Interviewer: The starting design is a 115-residue nanobody aimed at a bacterial glycosyl transferase, with both chains numbered sequentially rather than by an antibody scheme.

The target is: MAFVEAQAQQRYRPRPPVPEPARPRLSIVIPTWNGGHKLSATLTHLRDFRARLDFSSEIVVVDDCSERSTQRIAIAFAENNDSTVVLRNETNRGKGHAVARGMLHASGDYRIFVDSDLAYPSCQINKLLLALEAGSDLAIACRVLPESRYVMSPTFFHYLYTRHLMSRLFNLLSQQILLPGILDTQAGLKGFTARAAEIVFSRQTLCGFGFDLECLFIARLHGLKIEQVPVDFYYSDEPSTISFARHGAGMLMDLLRVRLNGARGIYA

The starting nanobody is: QVQLQESGGGLVQAGGSLRLSCAASGSISGNNSMTWYRQAPGKQREWVATMNRNGVEFYASSVEGRFTLSRDNAKNTVYLQMNSLKPEDTAVYYCNLVYRGREYWGQGTQVTVSS

How does it sit?

Designer: Every structure and outcome here comes from computation, not from measurement. The nanobody uses its framework as well as its loops. Framework Tyr37 hydrogen-bonds to the target's Arg101, Trp47 rests on the target's helical Leu104 and Ser202, and Gln44 and Arg45 engage the target's loop around Glu90, Thr91 and Arg93.

From CDR2, Arg53 forms salt bridges with the target's Glu20 and Glu58, Asn54 lies against its Arg23, and Phe58 covers its Leu104 and Glu198. From CDR3, Val98 meets the target's Val85 and His105, while Glu103 pairs with its Arg101.

Interviewer: What does the replacement of asparagine 54 to alanine do in the nanobody?

Designer: It is predicted to strengthen binding, and this design becomes the template for the next trial. Asn54 packs against the target's Arg23 and hydrogen-bonds to the backbone of its Ser107, whereas alanine only grazes the target's Ala22 and Arg23. The binder's Gln44 also loses its bond to the target's Thr91. Lost contacts do not explain a gain, but a smaller residue may fit more easily against these loops.

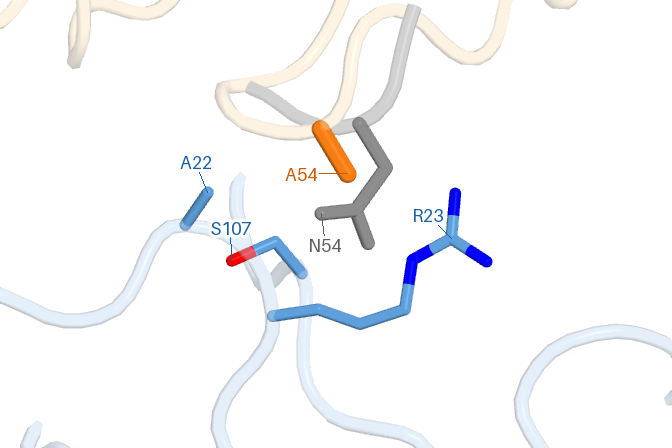
Asparagine 54 to alanine beside the target's Ala22, Arg23 and Ser107, with the old side chain gray, the new one orange and target residues blue. Only one of the repeated predictions is pictured each time, with dashes for its possible hydrogen bonds; the discussion ignores those that don't recur across predictions.

Interviewer: And valine 56 to serine, also in CDR2?

Designer: That ranks higher, so Ser56 joins Ala54 in the template. Both valine and serine only brush the target's Arg23 and Glu198, so the contacts reveal no cause. A small hydroxyl plausibly suits those charged neighbours better than a branched hydrocarbon does.

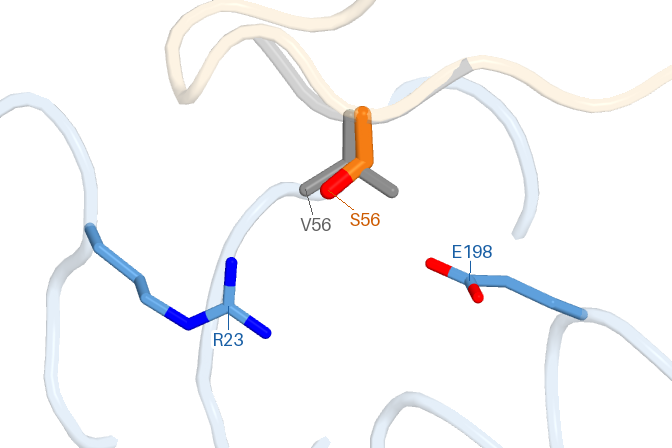
Valine 56 to serine, with the target's Arg23 and Glu198.

Interviewer: How does arginine 53 to threonine fare?

Designer: Predicted affinity falls, and Arg53 stays. The arginine reaches two target carboxylates, Glu20 in a loop and Glu58 in a strand, and hydrogen-bonds to the backbone of the target's Pro21. Threonine offers just a hydrogen bond to the target's Ser107. Short and uncharged, it cannot replace the salt bridges, which probably accounts for the drop.

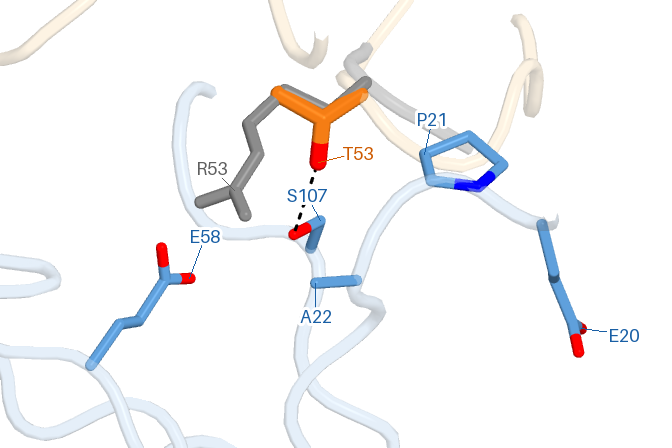
Arginine 53 to threonine among the target's Glu20, Pro21, Glu58 and Ser107.

Interviewer: What about its neighbour, asparagine 52 to valine?

Designer: It underperforms badly in silico and is dropped. Asn52 makes only glancing contact with the target's His105, Ala106, Ser107 and Arg111, yet with valine the nanobody has no reliable predicted placement. I infer that a small polar amide matters here, for fitting the target or shaping CDR2, more than its light contacts suggest.

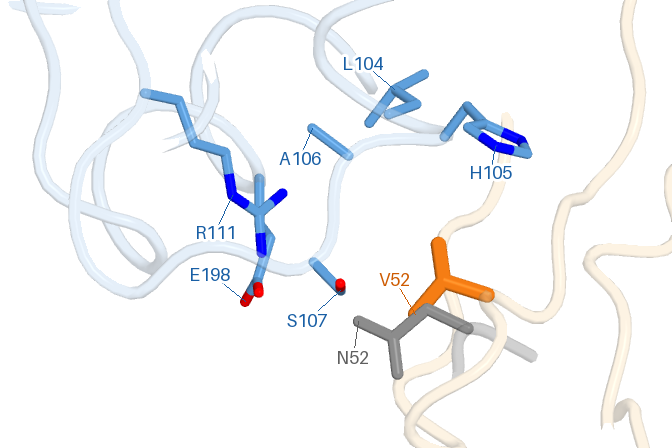
Asparagine 52 to valine near the target's His105, Ala106, Ser107 and Arg111.

Interviewer: In CDR3, what comes of glutamate 103 to leucine?

Designer: The replacement is predicted to be strongly deleterious, so the template keeps Glu103. The glutamate packs on the target's Leu87, hydrogen-bonds to the backbone of its Arg88 and forms a salt bridge with its Arg101. With leucine, no dependable pose emerges. Leucine could in principle supply packing, but its side chain has neither charge nor hydrogen-bonding groups, so the carboxylate looks like an anchor.

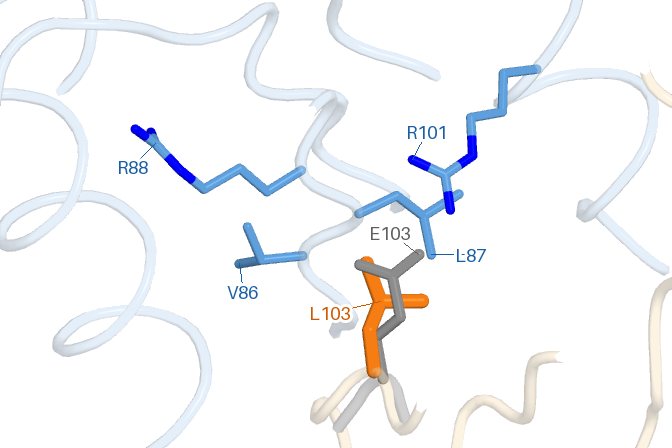
Glutamate 103 to leucine, overlaid on the earlier design's pose, with the target's Leu87, Arg88 and Arg101.

Interviewer: Where does tyrosine 59 to histidine land?

Designer: It ranks lower than the template, and tyrosine remains. Either ring at this CDR2 position has only marginal contact with the target's Ser202, so the interface offers no explanation. Tyrosine may be supporting the nanobody's own structure.

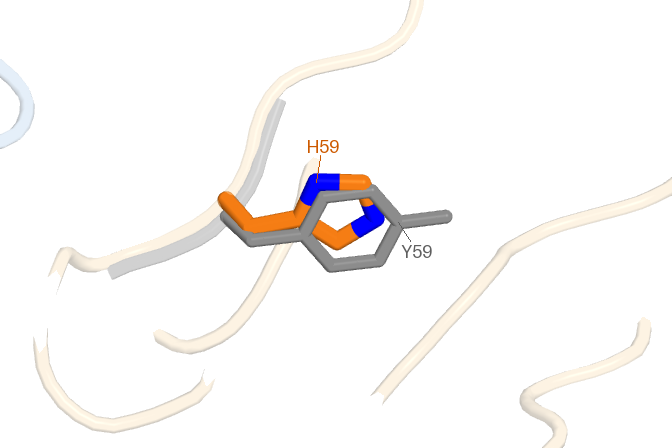
Tyrosine 59 to histidine, with no target residue close enough to be drawn.

Interviewer: And asparagine 96 to threonine, at the base of CDR3?

Designer: This is predicted to weaken binding greatly, and it is not kept. Asn96 only skims the target's Arg101, but the threonine variant cannot be placed with confidence. So faint a contact hardly explains that. Since the binder's Tyr37 and Glu103 both hold the same arginine, a side chain that branches near the backbone might disturb their arrangement.

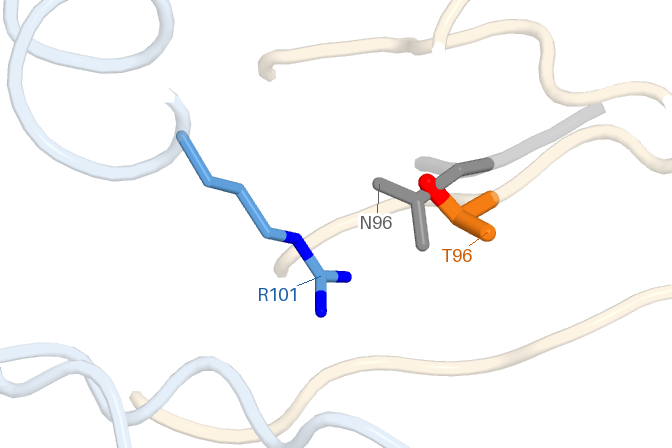
Asparagine 96 to threonine beside the target's Arg101.

Interviewer: Returning to CDR2, what happens with alanine 54 to methionine?

Designer: Predicted affinity falls sharply, so Ala54 stays. Alanine packs against the target's Arg23 in the current template, and so does methionine, gaining no new partner for its extra length. The shared contact does not account for the loss, though a shortage of room would fit with alanine also outranking asparagine.

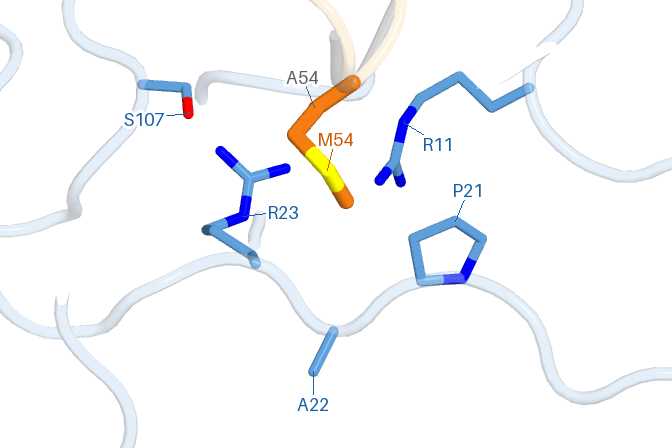
Alanine 54 to methionine, with the old binder overlaid on the new pose, near the target's Pro21, Ala22, Arg23 and Ser107.

Interviewer: How does asparagine 52 to glutamine compare?

Designer: It underperforms in silico, and the template is unchanged. Where asparagine makes light contact, glutamine hydrogen-bonds to the backbone of the target's Ala106 and packs on its Ser107. However, the binder's Arg53 loses its salt bridge to the target's Glu58, and Ala54 no longer packs on the target's Arg23. The extra methylene seems to buy a local bond at the cost of displacing its neighbours.

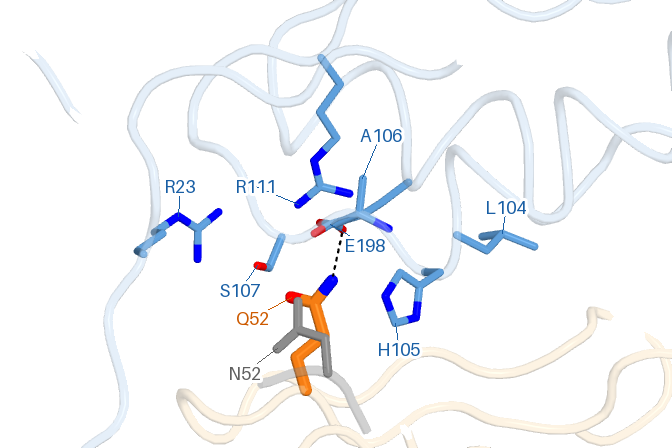
Asparagine 52 to glutamine, with the target's Arg23, Ala106, Ser107 and surrounding residues.

Interviewer: What of asparagine 52 to leucine?

Designer: That ranks far lower and is set aside. The asparagine's light touch on the target's His105 to Ser107 stretch gives way to a complex with no trustworthy pose. Leucine is close to asparagine in shape but nonpolar, which suggests that polarity matters here as well as length.

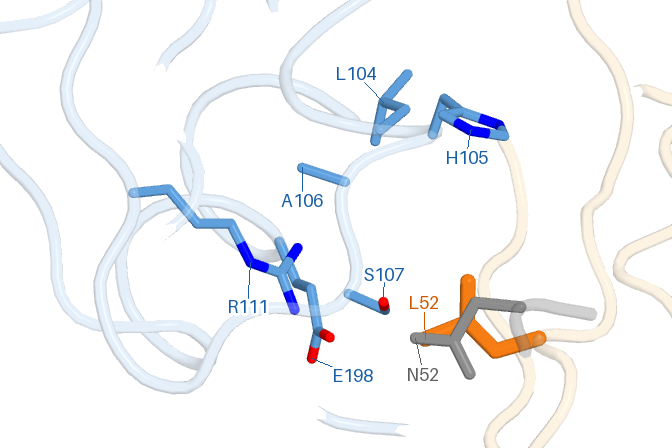
Asparagine 52 to leucine, overlaid on the earlier design's pose, near the target's His105, Ala106, Ser107 and Arg111.

Interviewer: And serine 56 to arginine?

Designer: The prediction is weaker binding, so Ser56 is retained. Serine sits at the edge of contact with the target's Arg23 and Glu198, while arginine makes no lasting contact with the target. A salt bridge to Glu198 might seem available, but none forms. Perhaps the side chain is too long, or the target's Arg23 repels it.

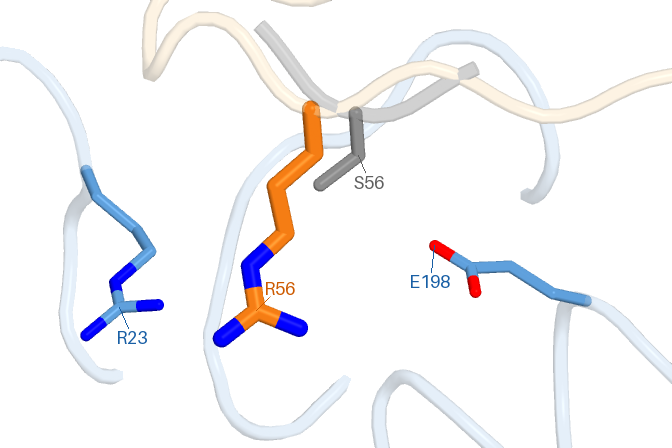
Serine 56 to arginine, with the target's Arg23 and Glu198.

Interviewer: What does the trial of phenylalanine 58 to threonine show?

Designer: It outperforms the template by a wide margin in silico, and Thr58 is carried forward with Ala54 and Ser56. Phenylalanine packs on the target's Leu104 and Glu198, and threonine keeps only the Glu198 contact. Two hydrogen bonds appear elsewhere, from the binder's Asn52 to the backbone of the target's Ala106 and from its Ser56 to the target's Glu198. Removing the bulky ring probably lets CDR2 settle so that polar groups already present can reach partners.

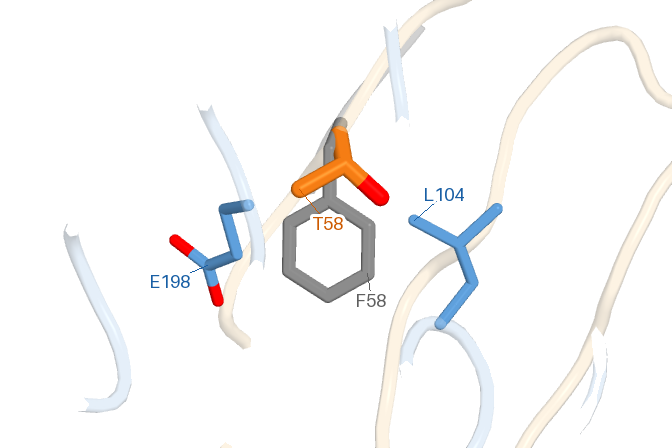
Phenylalanine 58 to threonine against the target's Leu104 and Glu198.

Interviewer: On that template, how does alanine 54 to leucine do?

Designer: It is predicted to be highly deleterious, and alanine is kept. Leucine adds packing on the target's Ser107 to the existing contact with its Arg23, but the binder's Asn52 loses its bond to the backbone of the target's Ala106. The added bulk may prop the loop away. Asparagine, methionine and leucine all rank below alanine, consistent with a tight space.

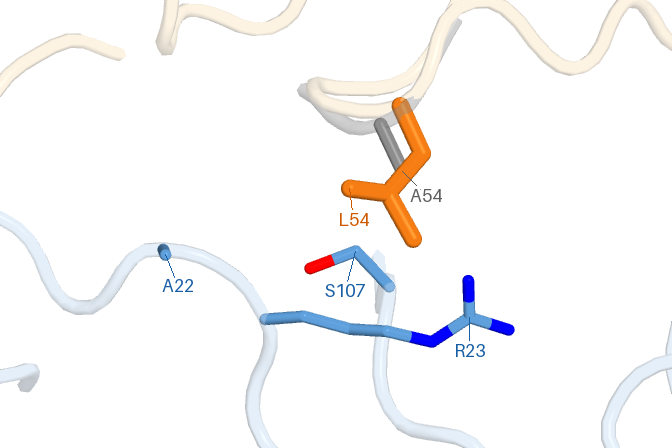
Alanine 54 to leucine beside the target's Ala22, Arg23 and Ser107.

Interviewer: What follows from asparagine 52 to arginine?

Designer: A steep fall in predicted affinity, so Asn52 remains. In this template it bonds to the backbone of the target's Ala106 and packs on its Ser107, whereas arginine leaves the binding pose uncertain. Arginine is polar but much longer, and would bring positive charge near the target's Arg111. Together, the replacements here suggest a need for a side chain that is both short and polar.

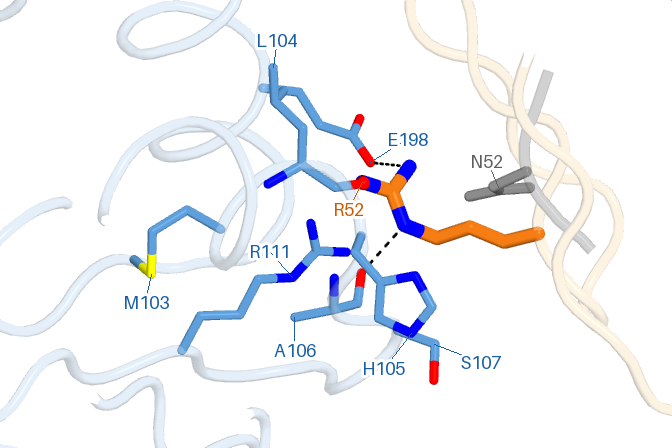
Asparagine 52 to arginine among the target's His105, Ala106, Ser107 and Arg111.

Interviewer: And in CDR1, methionine 34 to tryptophan?

Designer: It is predicted to be about neutral, and the template keeps methionine. Neither residue makes sustained contact with the target, which fits a position that usually faces the nanobody's core.

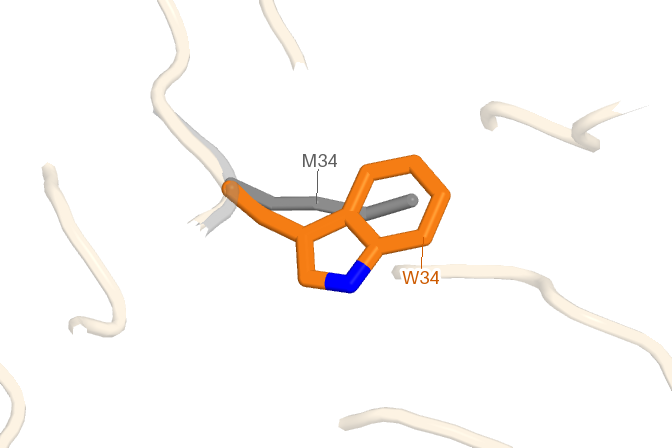
Methionine 34 to tryptophan, with no target residue near enough to be drawn.

Interviewer: Which design comes out best overall?

Designer: The one combining asparagine 54 to alanine, valine 56 to serine and phenylalanine 58 to threonine. It ranks far higher than the start, with a confidently predicted interface.

Its sequence is: QVQLQESGGGLVQAGGSLRLSCAASGSISGNNSMTWYRQAPGKQREWVATMNRAGSETYASSVEGRFTLSRDNAKNTVYLQMNSLKPEDTAVYYCNLVYRGREYWGQGTQVTVSS

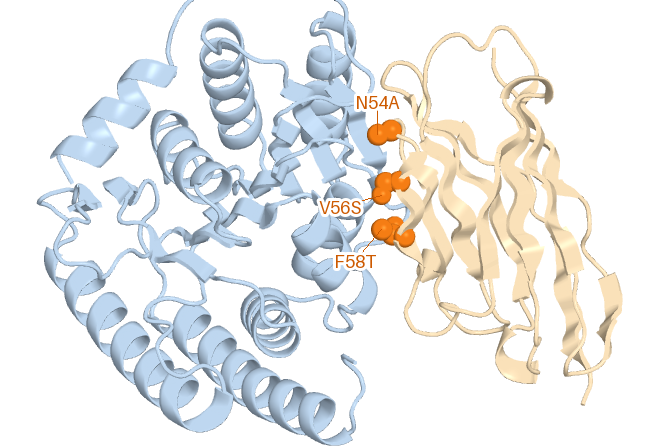
The whole final complex, with the target pale blue, the binder pale orange and side chains that differ from the start as orange spheres.

Interviewer: So what does this target want from a binder?

Designer: The predictions favor two charged anchors: Arg53 for the target's Glu20 and Glu58, and Glu103 for its Arg101. In CDR2 they favor compact side chains, namely asparagine at 52 for the target's Ala106 backbone, alanine at 54 against its Arg23, and serine at 56 and threonine at 58 beside its Glu198. The binder's Asn31, Tyr37, Gln44, Arg45, Trp47 and Val98 supply the remaining contacts, though no trial probes them.

The predictions disfavor neutralizing either anchor, adding bulk at 54, 56 or 58, and making 52 longer or nonpolar. They also favor keeping Asn96 and Tyr59, despite how little those residues touch the target. Above all, they favor a CDR2 whose polar contacts can form together over one in which a single larger side chain touches more.